# Nanobody substitutions at the surface of SlmA

The target is the bacterial nucleoid occlusion factor SlmA: MSKDKVSRKIQIMQTLASMLEDREPVKITTAELAKRTNITEAAIYRHFPSKRKIYQELVEFFEDSIFPRITSIKKDSPPEEVAGNIVMLVLTFCEKNKGISKILNREALSVDESKIENKVDLIFDRLALEIKQSFQNYEKETKKKLSLNANSASDLIVSCLEGQIQIFIRSKFKRDILQSWNEHWQIIKKAIFI

The binder is a nanobody (VHH) that starts as: EVQLVESGGGLVQPGRSLTLSCAASGFPFFFYGFGWYRQAPGKQRELVAAIDFVKTKYIDSVRGRFTISRDNAKNSIYLQMNSLRPEDTALYYCARYDIFPLFGEDVEYWGQGTQVTVSS

Predicted structure:
């Protein structure tokens, strides 16, 4: 890693994420983003052809942060811990990237940004698949059955994850979602892995 | 609490080898990347080697001589230093990077350091 200066593209992305984190922004315009970044709107468009592209790249940052680490979790964790670790990873991302958590919760998006909502939906479908696979791997490796089939167990866990993200945002980021998940997982784990 | 405890430093002759170890505790080890840094007297602290999950990076002066590795089962990071030279003399630090660095890579925690001295 080097001491490289942060590029203009990254500065614009950082600024948008910071504005999303603010309690009061109802609508973020490219004019406001330009003002906050201390550049012109034309300069923003030179780096990003649309505001939608900036949101897309923030969502891609989430994907690139999470899915390689899920691969490591699956490889290095006992199968009964994989689902709990995946949720903890995503919630840790949300703690560190509060503005992006609003995108994951489909907030601050207009009708014109429906493609971003679809991408977020596909990301959560992919998370559900990873979690389902962890339950299937548990059954295969231990020869034990779960209290719910793998698909239903995954649906429960993803519902908890999305609920925790919503609660985090609604509490104005004051809820300790990592502590809450740790407590919830201990109970859910006992219920699923009979 | 987060702890990074280095060991394995010492006085060695040029051309010899040392293995540095960093024992980590107090956090989910495999969520994070790590680095080895060094600081010679009168100089700024510099990166030596970094490891993400399976990717490694080295500064040019140690490439081919030093190897960084990690053992997730033992929560440990290692620096194998071969063909040591007098200019490798420094205080060596284990470092844990911040997770999910949208804003660049920042070291979040440092160890206390272990001294490596290469002289005849």
């Amino acid at each position: 890693m080097s001491k490289d200066k942060v590029s203009r593209k990254i500065q614009i992305m950082q600024t948008l994420a910071s504005m999303l984190e603010d309690r009061e922004p109802v609508k973020i315009t490219t004019a406001e983003l330009a003002k906050r970044t201390n550049i012109t709107e034309a300069a923003i468009y030179r780096h990003f052809p649309s505001k939608r592209k900036i949101y897309q790249e923030l969502v891609e940052f989430f994907e690139d942060s999470i899915f390689p680490r899920i691969t490591s979790i699956k490889k290095d964790s006992p199968p009964e811990e994989v689902a709990g670790n995946i949720v903890m990873l995503v919630l840790t991302f949300c703690e560190k990237n509060k503005g992006i958590s609003k995108i994951l919760n489909r907030e601050a998006l207009s009708v014109d940004e429906s493609k971003i909502e679809n991408k977020v939906d596909l990301i959560f479908d992919r998370l559900a698949l990873e979690i389902k696979q962890s339950f299937q791997n548990y059954e295969k490796e231990t020869k034990k059955k779960l209290s719910l089939n793998a698909n239903s167990a995954s649906d429960l866990i993803v519902s908890c994850l999305e609920g925790q993200i919503q609660i985090f945002i609604r509490s104005k980021f004051k809820r300790d979602i990592l502590q809450s998940w740790n407590e919830h997982w201990q109970i859910i784990k006992k219920a699923i892995f009979i | 609490e987060v702890q990074l405890v280095e060991s394995g430093g010492g006085l060695v002759q040029p051309g010899r080898s040392l293995t540095l170890s960093c024992a980590a505790s107090g956090f989910p080890f495999f969520f994070y990347g790590f680095g080895w840094y060094r600081q010679a007297p009168g100089k700024q602290r510099e990166l030596v080697a970094a490891i993400d999950f399976v990717k490694t990076k080295y500064i040019d002066s140690v490439r081919g001589r030093f190897t960084i590795s990690r053992d997730n089962a033992k929560n440990s990071i290692y620096l194998q230093m071969n063909s040591l030279r007098p200019e490798d003399t420094a205080l060596y630090y284990c470092a844990r990077y911040d997770i999910f660095p949208l804003f660049g890579e920042d070291v979040e925690y440092w160890g206390q350091g272990t001294q490596v001295t290469v002289s005849s």

The site on SlmA is mostly helical. It mixes hydrophobic residues, including Phe61, Ile73, Met88 and Leu89, with polar ones such as Gln14, Ser72 and the loop residue Asn97, and with the charged Arg69, Asp76 and Lys96. Numbering is sequential along each chain and follows no antibody scheme.

All structures and effects on binding here are computed from a model of the interface, not measured. Each round alters the incumbent, the best design so far.

## Round 1: F30V and A50T

Binder Phe30, in CDR1, rests on target Ile73, while Ala50, in CDR2, has no stable contact. What do valine and threonine do here?

Result: The pair is predicted to be neutral, and the starting design remains the incumbent. Val30 lies against target Ser72, Thr50 makes no lasting contact, and framework Asn72 adds packing on target Asp76. A smaller hydrophobic residue seems tolerable at position 30.

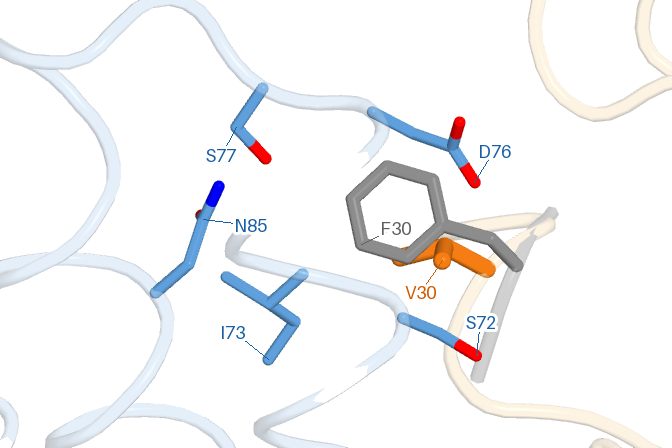
F30V, with the old side chain gray, the new one orange, and target Ser72, Ile73, Asp76, Ser77 and Asn85 blue. Dashes in these pictures mark polar contacts in a single prediction; the text follows the consensus of the predictions, so the two can differ.

## Round 2: F31L and F53D

Binder Phe31 touches target Ile73, Met88 and Leu89 and forms a backbone hydrogen bond to Arg69. Binder Phe53, in CDR2, leans on that arginine. How does replacing both rings fare?

Result: Predicted to be beneficial, both substitutions are carried forward. Leu31 meets target Met88, Leu89 and Thr92, Asp53 meets target Ser72, and binder Leu102 gains target Met13. Leucine may fit the hydrophobic patch better, and aspartate may suit its polar surroundings, but their effects cannot be separated.

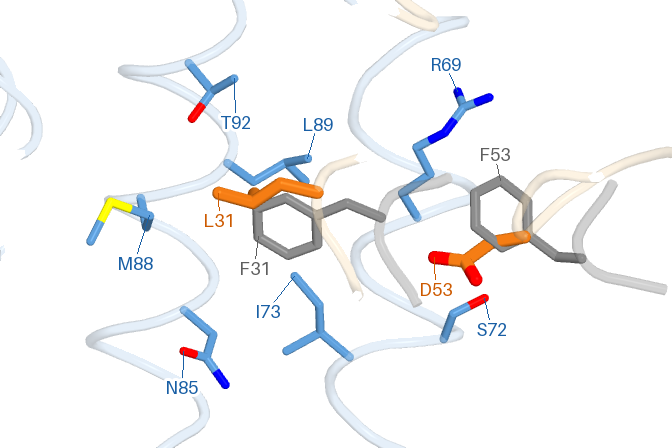
F31L and F53D with target Arg69, Ser72, Ile73, Met88, Leu89 and Thr92.

## Round 3: I99W

In the incumbent, CDR3 residue Ile99 lies against target Arg69. What follows from a much larger side chain?

Result: Tryptophan is predicted to be deleterious, so Ile99 stays. Trp99 keeps target Arg69 and also reaches Leu89. The added contact does not explain the setback, though the bulky ring may be awkward to accommodate.

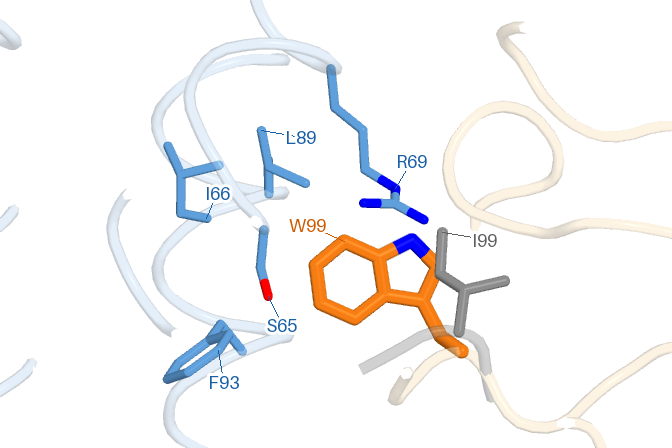
I99W with target Ser65, Ile66, Arg69, Leu89 and Phe93.

## Round 4: P101T

Binder Pro101, in CDR3, only grazes target Phe61 and Asn97. How does threonine compare?

Result: The substitution is predicted to be beneficial and joins the incumbent. Thr101 just brushes target Phe61, but binder Phe30, Phe100 and Leu102 gain target Met88, Lys96 and Leu58, respectively, while binder Phe103 leaves target Gln14. Removing proline's backbone constraint may let the loop settle differently.

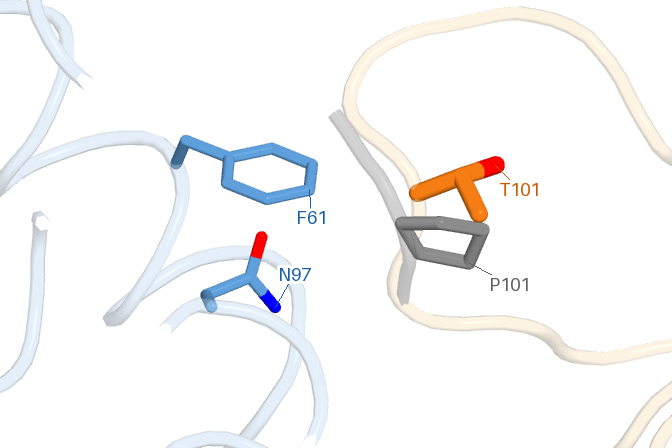
P101T with target Phe61 and Asn97.

## Round 5: F100L and T101K

Binder Phe100 sits among target Ser65, Leu89, Thr92, Phe93 and Lys96, with a backbone hydrogen bond to Asn97. Its neighbour Thr101 skims target Phe61. What happens with leucine and lysine?

Result: The predicted effect is neutral, and neither is kept. Leu100 contacts target Arg69, Leu89, Thr92 and Phe93 and retains the backbone bond, while Lys101 makes only glancing contacts. Binder Asp53 gains a salt bridge with target Arg69 as binder Val54 loses that residue, and binder Tyr32 meets target Lys96. Gains and losses may cancel.

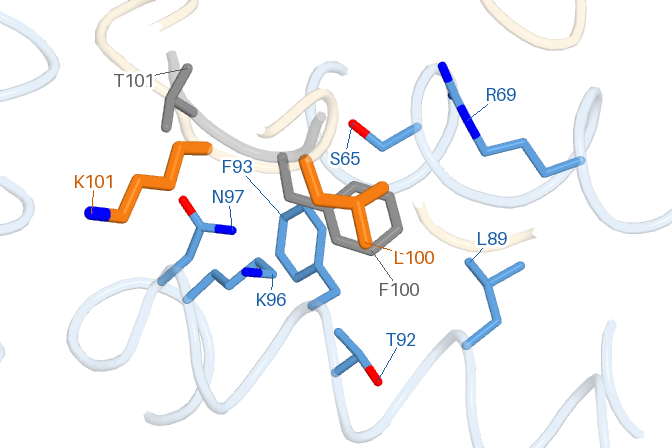
F100L and T101K with target Arg69, Leu89, Thr92, Phe93, Lys96 and Asn97.

## Round 6: F103G

Binder Phe103, in CDR3, rests against target Ile10. What is the effect of removing its side chain?

Result: Glycine is predicted to be beneficial and is adopted. It scarcely reaches target Val6, Ile10 and Gln14. Binder Phe30 loses target Met88, binder Leu102 loses target Leu58, and the salt bridge from binder Asp98 to target Lys96 disappears. These losses cannot explain the gain, which might come from greater backbone freedom.

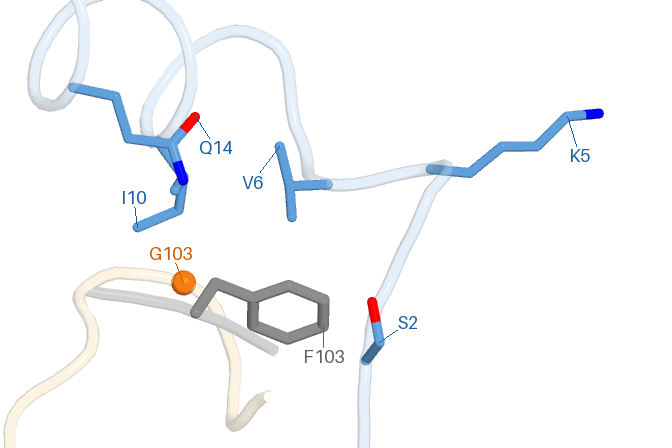
F103G with target Ser2, Lys5, Val6, Ile10 and Gln14.

## Round 7: Y32F and T101A

Binder Tyr32, in CDR1, lightly touches target Lys96, as binder Thr101 does target Phe61. Does it matter if both lose their hydroxyl groups?

Result: The incumbent stands, with the pair predicted to be neutral. Phe32 has no persistent contact, and Ala101 still grazes target Phe61. Along with round 5, this suggests that the benefit at position 101 comes from losing proline more than from gaining threonine.

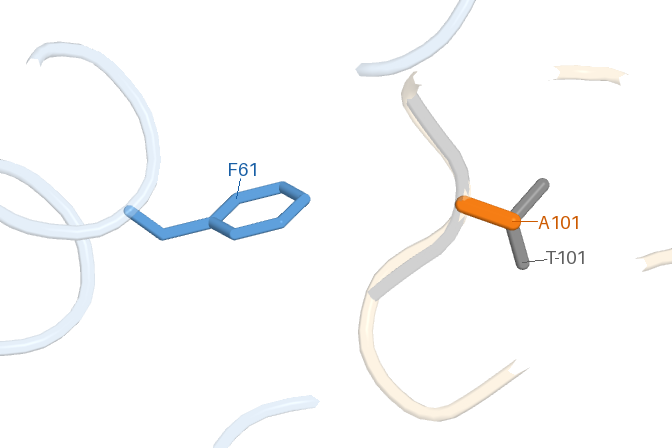
T101A with target Phe61.

## Round 8: P28N

Binder Pro28, in CDR1, has no stable contact with SlmA. What does exchanging this proline for asparagine do?

Result: Predicted binding is essentially unchanged, and Pro28 stays. Asn28 only brushes target Met88, probably too lightly to matter.

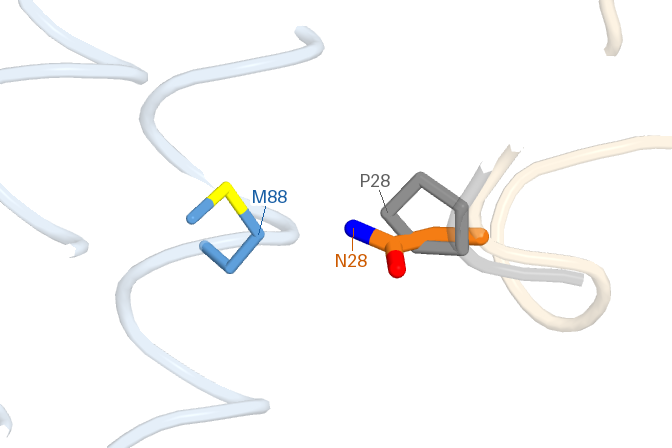
P28N with target Met88.

## Round 9: F30T

Binder Phe30 now lies against target Ile73 and Asn85. How does a small polar residue fare in its place?

Result: Threonine is predicted to be strongly deleterious and is discarded. Thr30 holds no steady contact, binder Leu31 loses target Met88 and Leu89, and binder Asp53 loses target Ser72. Since the similarly sized valine is tolerated in round 1, albeit in an earlier design, hydrophobic character may matter more here than size.

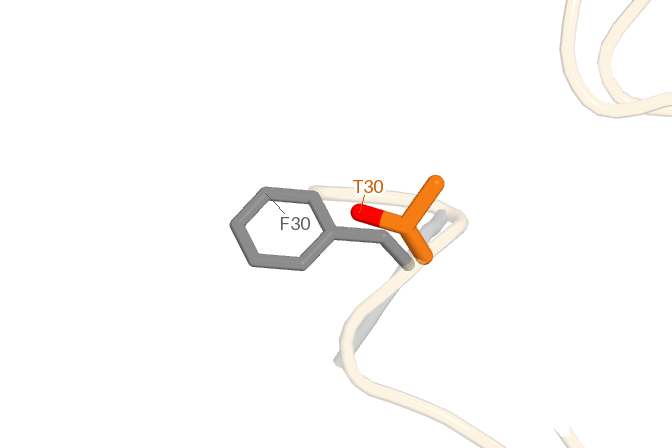
F30T, with the old binder laid onto the new pose and no target residue near enough to draw.

## Round 10: K57F and E105Y

Binder Lys57, in CDR2, makes no lasting contact, and Glu105, in CDR3, just reaches target Met1. What comes of trading both charges for aromatic rings?

Result: The trade is predicted to be neutral and is not kept. Phe57 finds no stable partner, and Tyr105 skims target Ser2 and Lys3. Neither ring appears to find a surface to bury itself against.

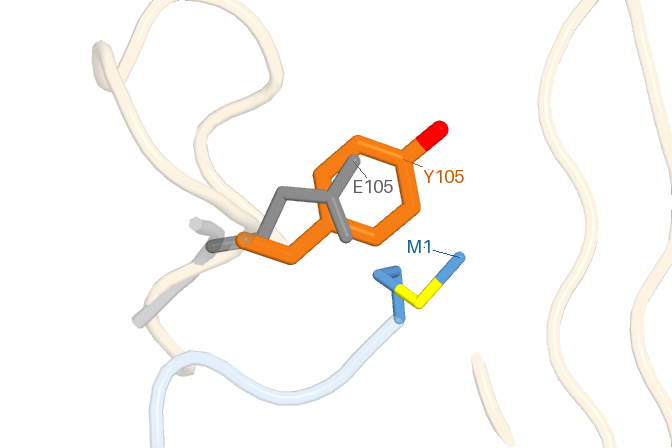
E105Y with target Met1.

## Round 11: L31Y

Binder Leu31 nestles against target Met88, Leu89 and Thr92. How does tyrosine compare?

Result: The prediction is strongly deleterious, so Leu31 remains. Tyr31 keeps target Met88 and Leu89 and hydrogen bonds to the backbone of Asn85, but it loses Thr92, and binder Phe30 loses target Asn85. The long, polar-tipped ring may disturb CDR1 packing at a cost the new bond cannot repay.

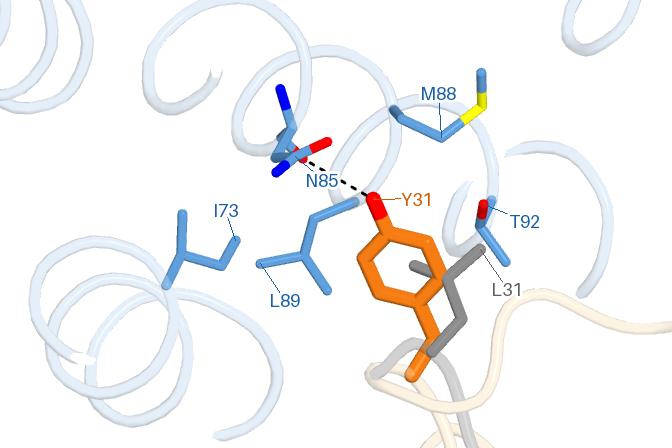
L31Y with target Ile73, Asn85, Met88, Leu89 and Thr92.

## Round 12: I99L

Binder Ile99 still leans on target Arg69. What happens when the side chain keeps its size but branches differently?

Result: Leucine is predicted to be neutral, leaving Ile99 in place. It touches the same arginine, which suggests that branching matters little here.

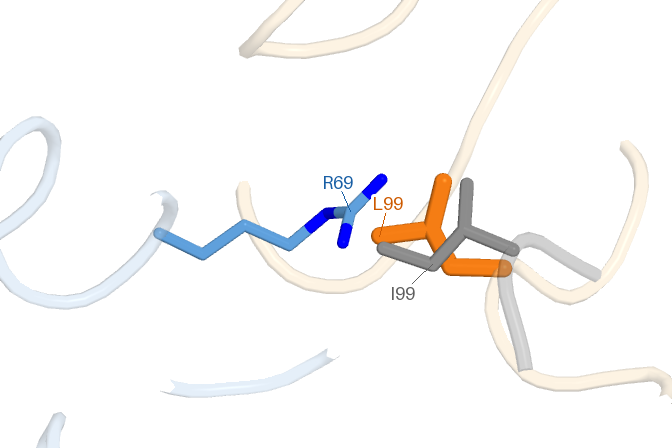
I99L with target Arg69.

## Round 13: L31I and D53F

Binder Leu31 contacts target Met88, Leu89 and Thr92, and binder Asp53 contacts target Ser72. What is the effect of isoleucine at 31 with the original phenylalanine at 53?

Result: Together they are predicted to be neutral, and the incumbent holds. Ile31 keeps target Leu89 and Thr92 and adds a backbone hydrogen bond to Arg69, while Phe53 covers target Arg69 and Ser72. Binder Asp52 loses its salt bridge to target Arg69, and binder Ile99 shifts from that arginine to target Lys96, where binder Asp98 loses its packing. Aspartate at 53 seems dispensable, at least alongside Ile31.

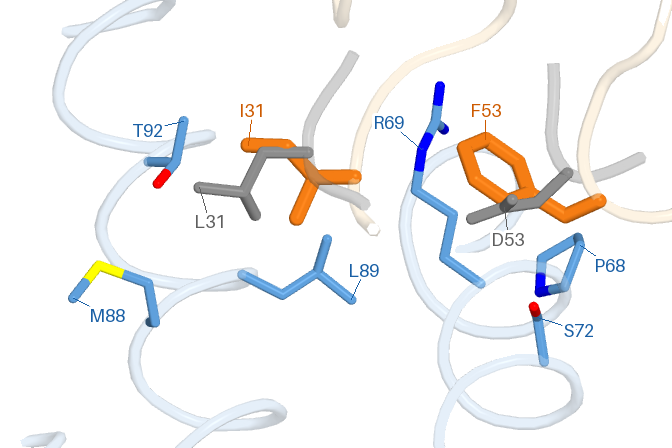
L31I and D53F with target Pro68, Arg69, Ser72, Met88, Leu89 and Thr92.

## Round 14: L102H and E108L

In CDR3, Leu102 sits against target Met13, Gln14 and Phe61, with a backbone hydrogen bond to Gln14. Binder Glu108 forms a salt bridge with target Lys96. What do histidine and leucine do?

Result: This pair is predicted to be deleterious and is dropped. His102 loses target Met13 and the backbone bond, and Leu108 has no stable contact. Binder Asp98 picks up a salt bridge to target Lys96, while target Met88 passes from binder Leu31 to Phe30. Poorer hydrophobic packing, the missing charge or both could be responsible.

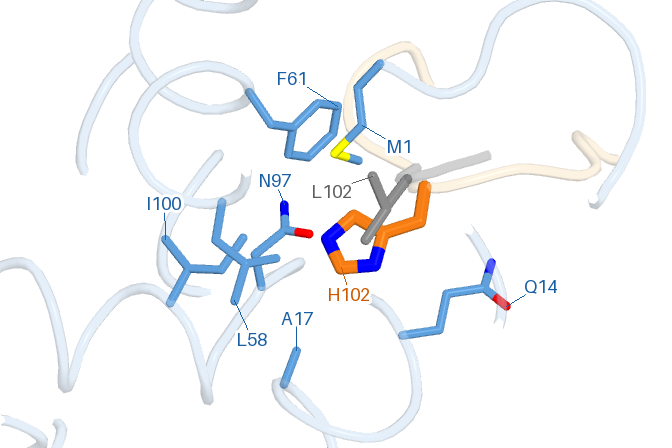
L102H with target Gln14, Ala17, Leu58, Phe61 and Asn97.

## Round 15: Y97L and F100L

Binder Tyr97, in CDR3, has no persistent contact. Binder Phe100 touches target Ser65, Leu89, Thr92, Phe93 and Lys96, with a backbone hydrogen bond to Asn97. How does leucine fare at both positions?

Result: The combination is predicted to be beneficial and becomes the incumbent. Leu97 makes no steady contact, and Leu100 keeps target Leu89, Thr92, Lys96 and the backbone bond. Binder Asp98 regains its salt bridge with target Lys96, binder Leu102 adds a backbone hydrogen bond to target Asn97, and binder Asn72 settles against target Asp76. The loop may seat better, but neither substitution can take sole credit, and F100L is also part of the neutral pair in round 5.

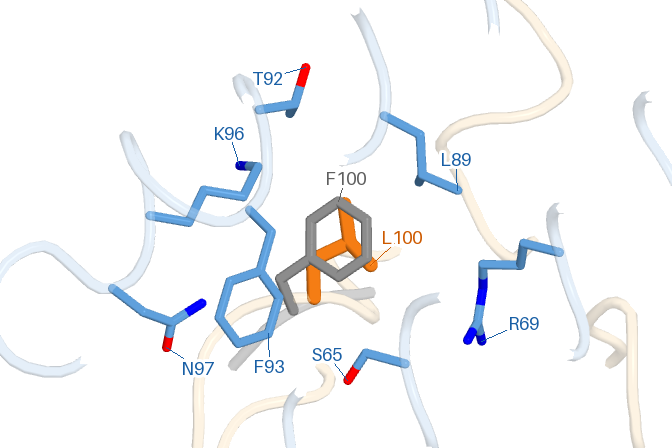
F100L with target Ser65, Leu89, Thr92, Phe93, Lys96 and Asn97.

## Round 16: D53N and D98E

Binder Asp53 touches target Arg69 and Ser72 and hydrogen bonds to the serine. Binder Asp98 lies against target Lys96 in a salt bridge. What follows from these conservative substitutions?

Result: They are predicted to be deleterious, so both aspartates stay. Asn53 keeps the same partners, now with a backbone hydrogen bond to target Ser72, and Glu98 keeps the salt bridge. Such similar contacts explain little, though the lost charge near target Arg69 or the longer side chain at binder position 98 may contribute.

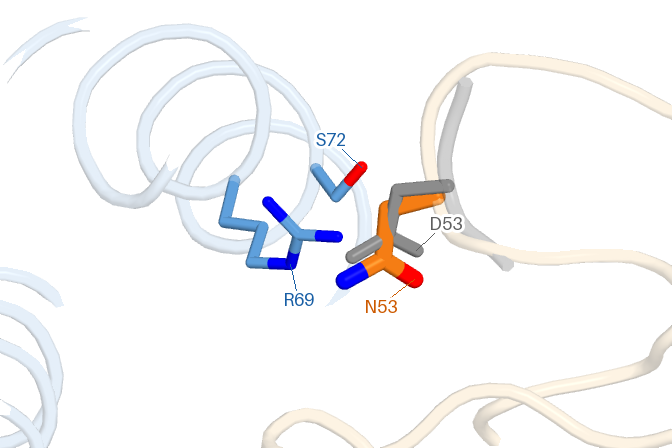
D53N with target Arg69 and Ser72.

## The final design

The best design is the incumbent from round 15, carrying F31L, F53D, Y97L, F100L, P101T and F103G. It is predicted to bind far better than the starting nanobody, and its interface is modelled with confidence.

Its sequence is: EVQLVESGGGLVQPGRSLTLSCAASGFPFFLYGFGWYRQAPGKQRELVAAIDDVKTKYIDSVRGRFTISRDNAKNSIYLQMNSLRPEDTALYYCARLDILTLGGEDVEYWGQGTQVTVSS

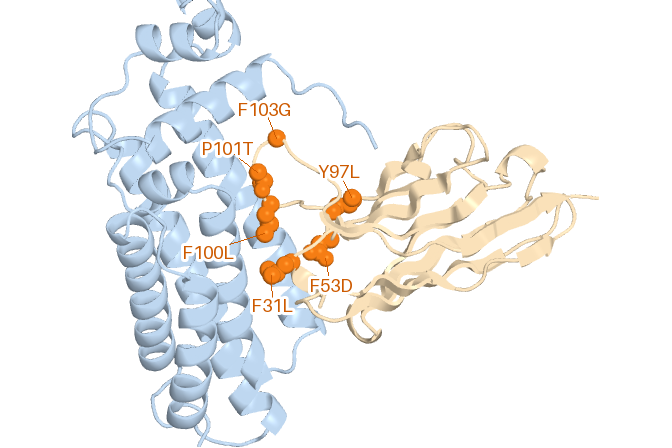
The final complex, with SlmA pale blue, the nanobody pale orange, and side chains that differ from the start as orange spheres.

## What SlmA wants from a binder

The predictions favor hydrophobic side chains at binder positions 30, 31, 100 and 102. Phe30 covers target Ile73 and Asn85, leucines at 31 and 100 share target Leu89 and Thr92, and Leu102 meets target Met13, Gln14 and Phe61. Backbone hydrogen bonds tie CDR3 to target Gln14 and Asn97.

Around this core, the favored design places acidic residues near the target's positive charges: binder Asp52 and Asp53 by target Arg69, and binder Asp98 and Glu108 by target Lys96, although none is tested alone. In CDR3, the predictions also favor isoleucine or leucine at 99, a residue such as threonine in place of proline at 101, and glycine over phenylalanine at 103.

They argue most strongly against threonine at binder position 30 and tyrosine at 31, and also against tryptophan at 99 and the pairs L102H with E108L and D53N with D98E. Across much of this site, they favor moderate aliphatic side chains over added aromatic bulk.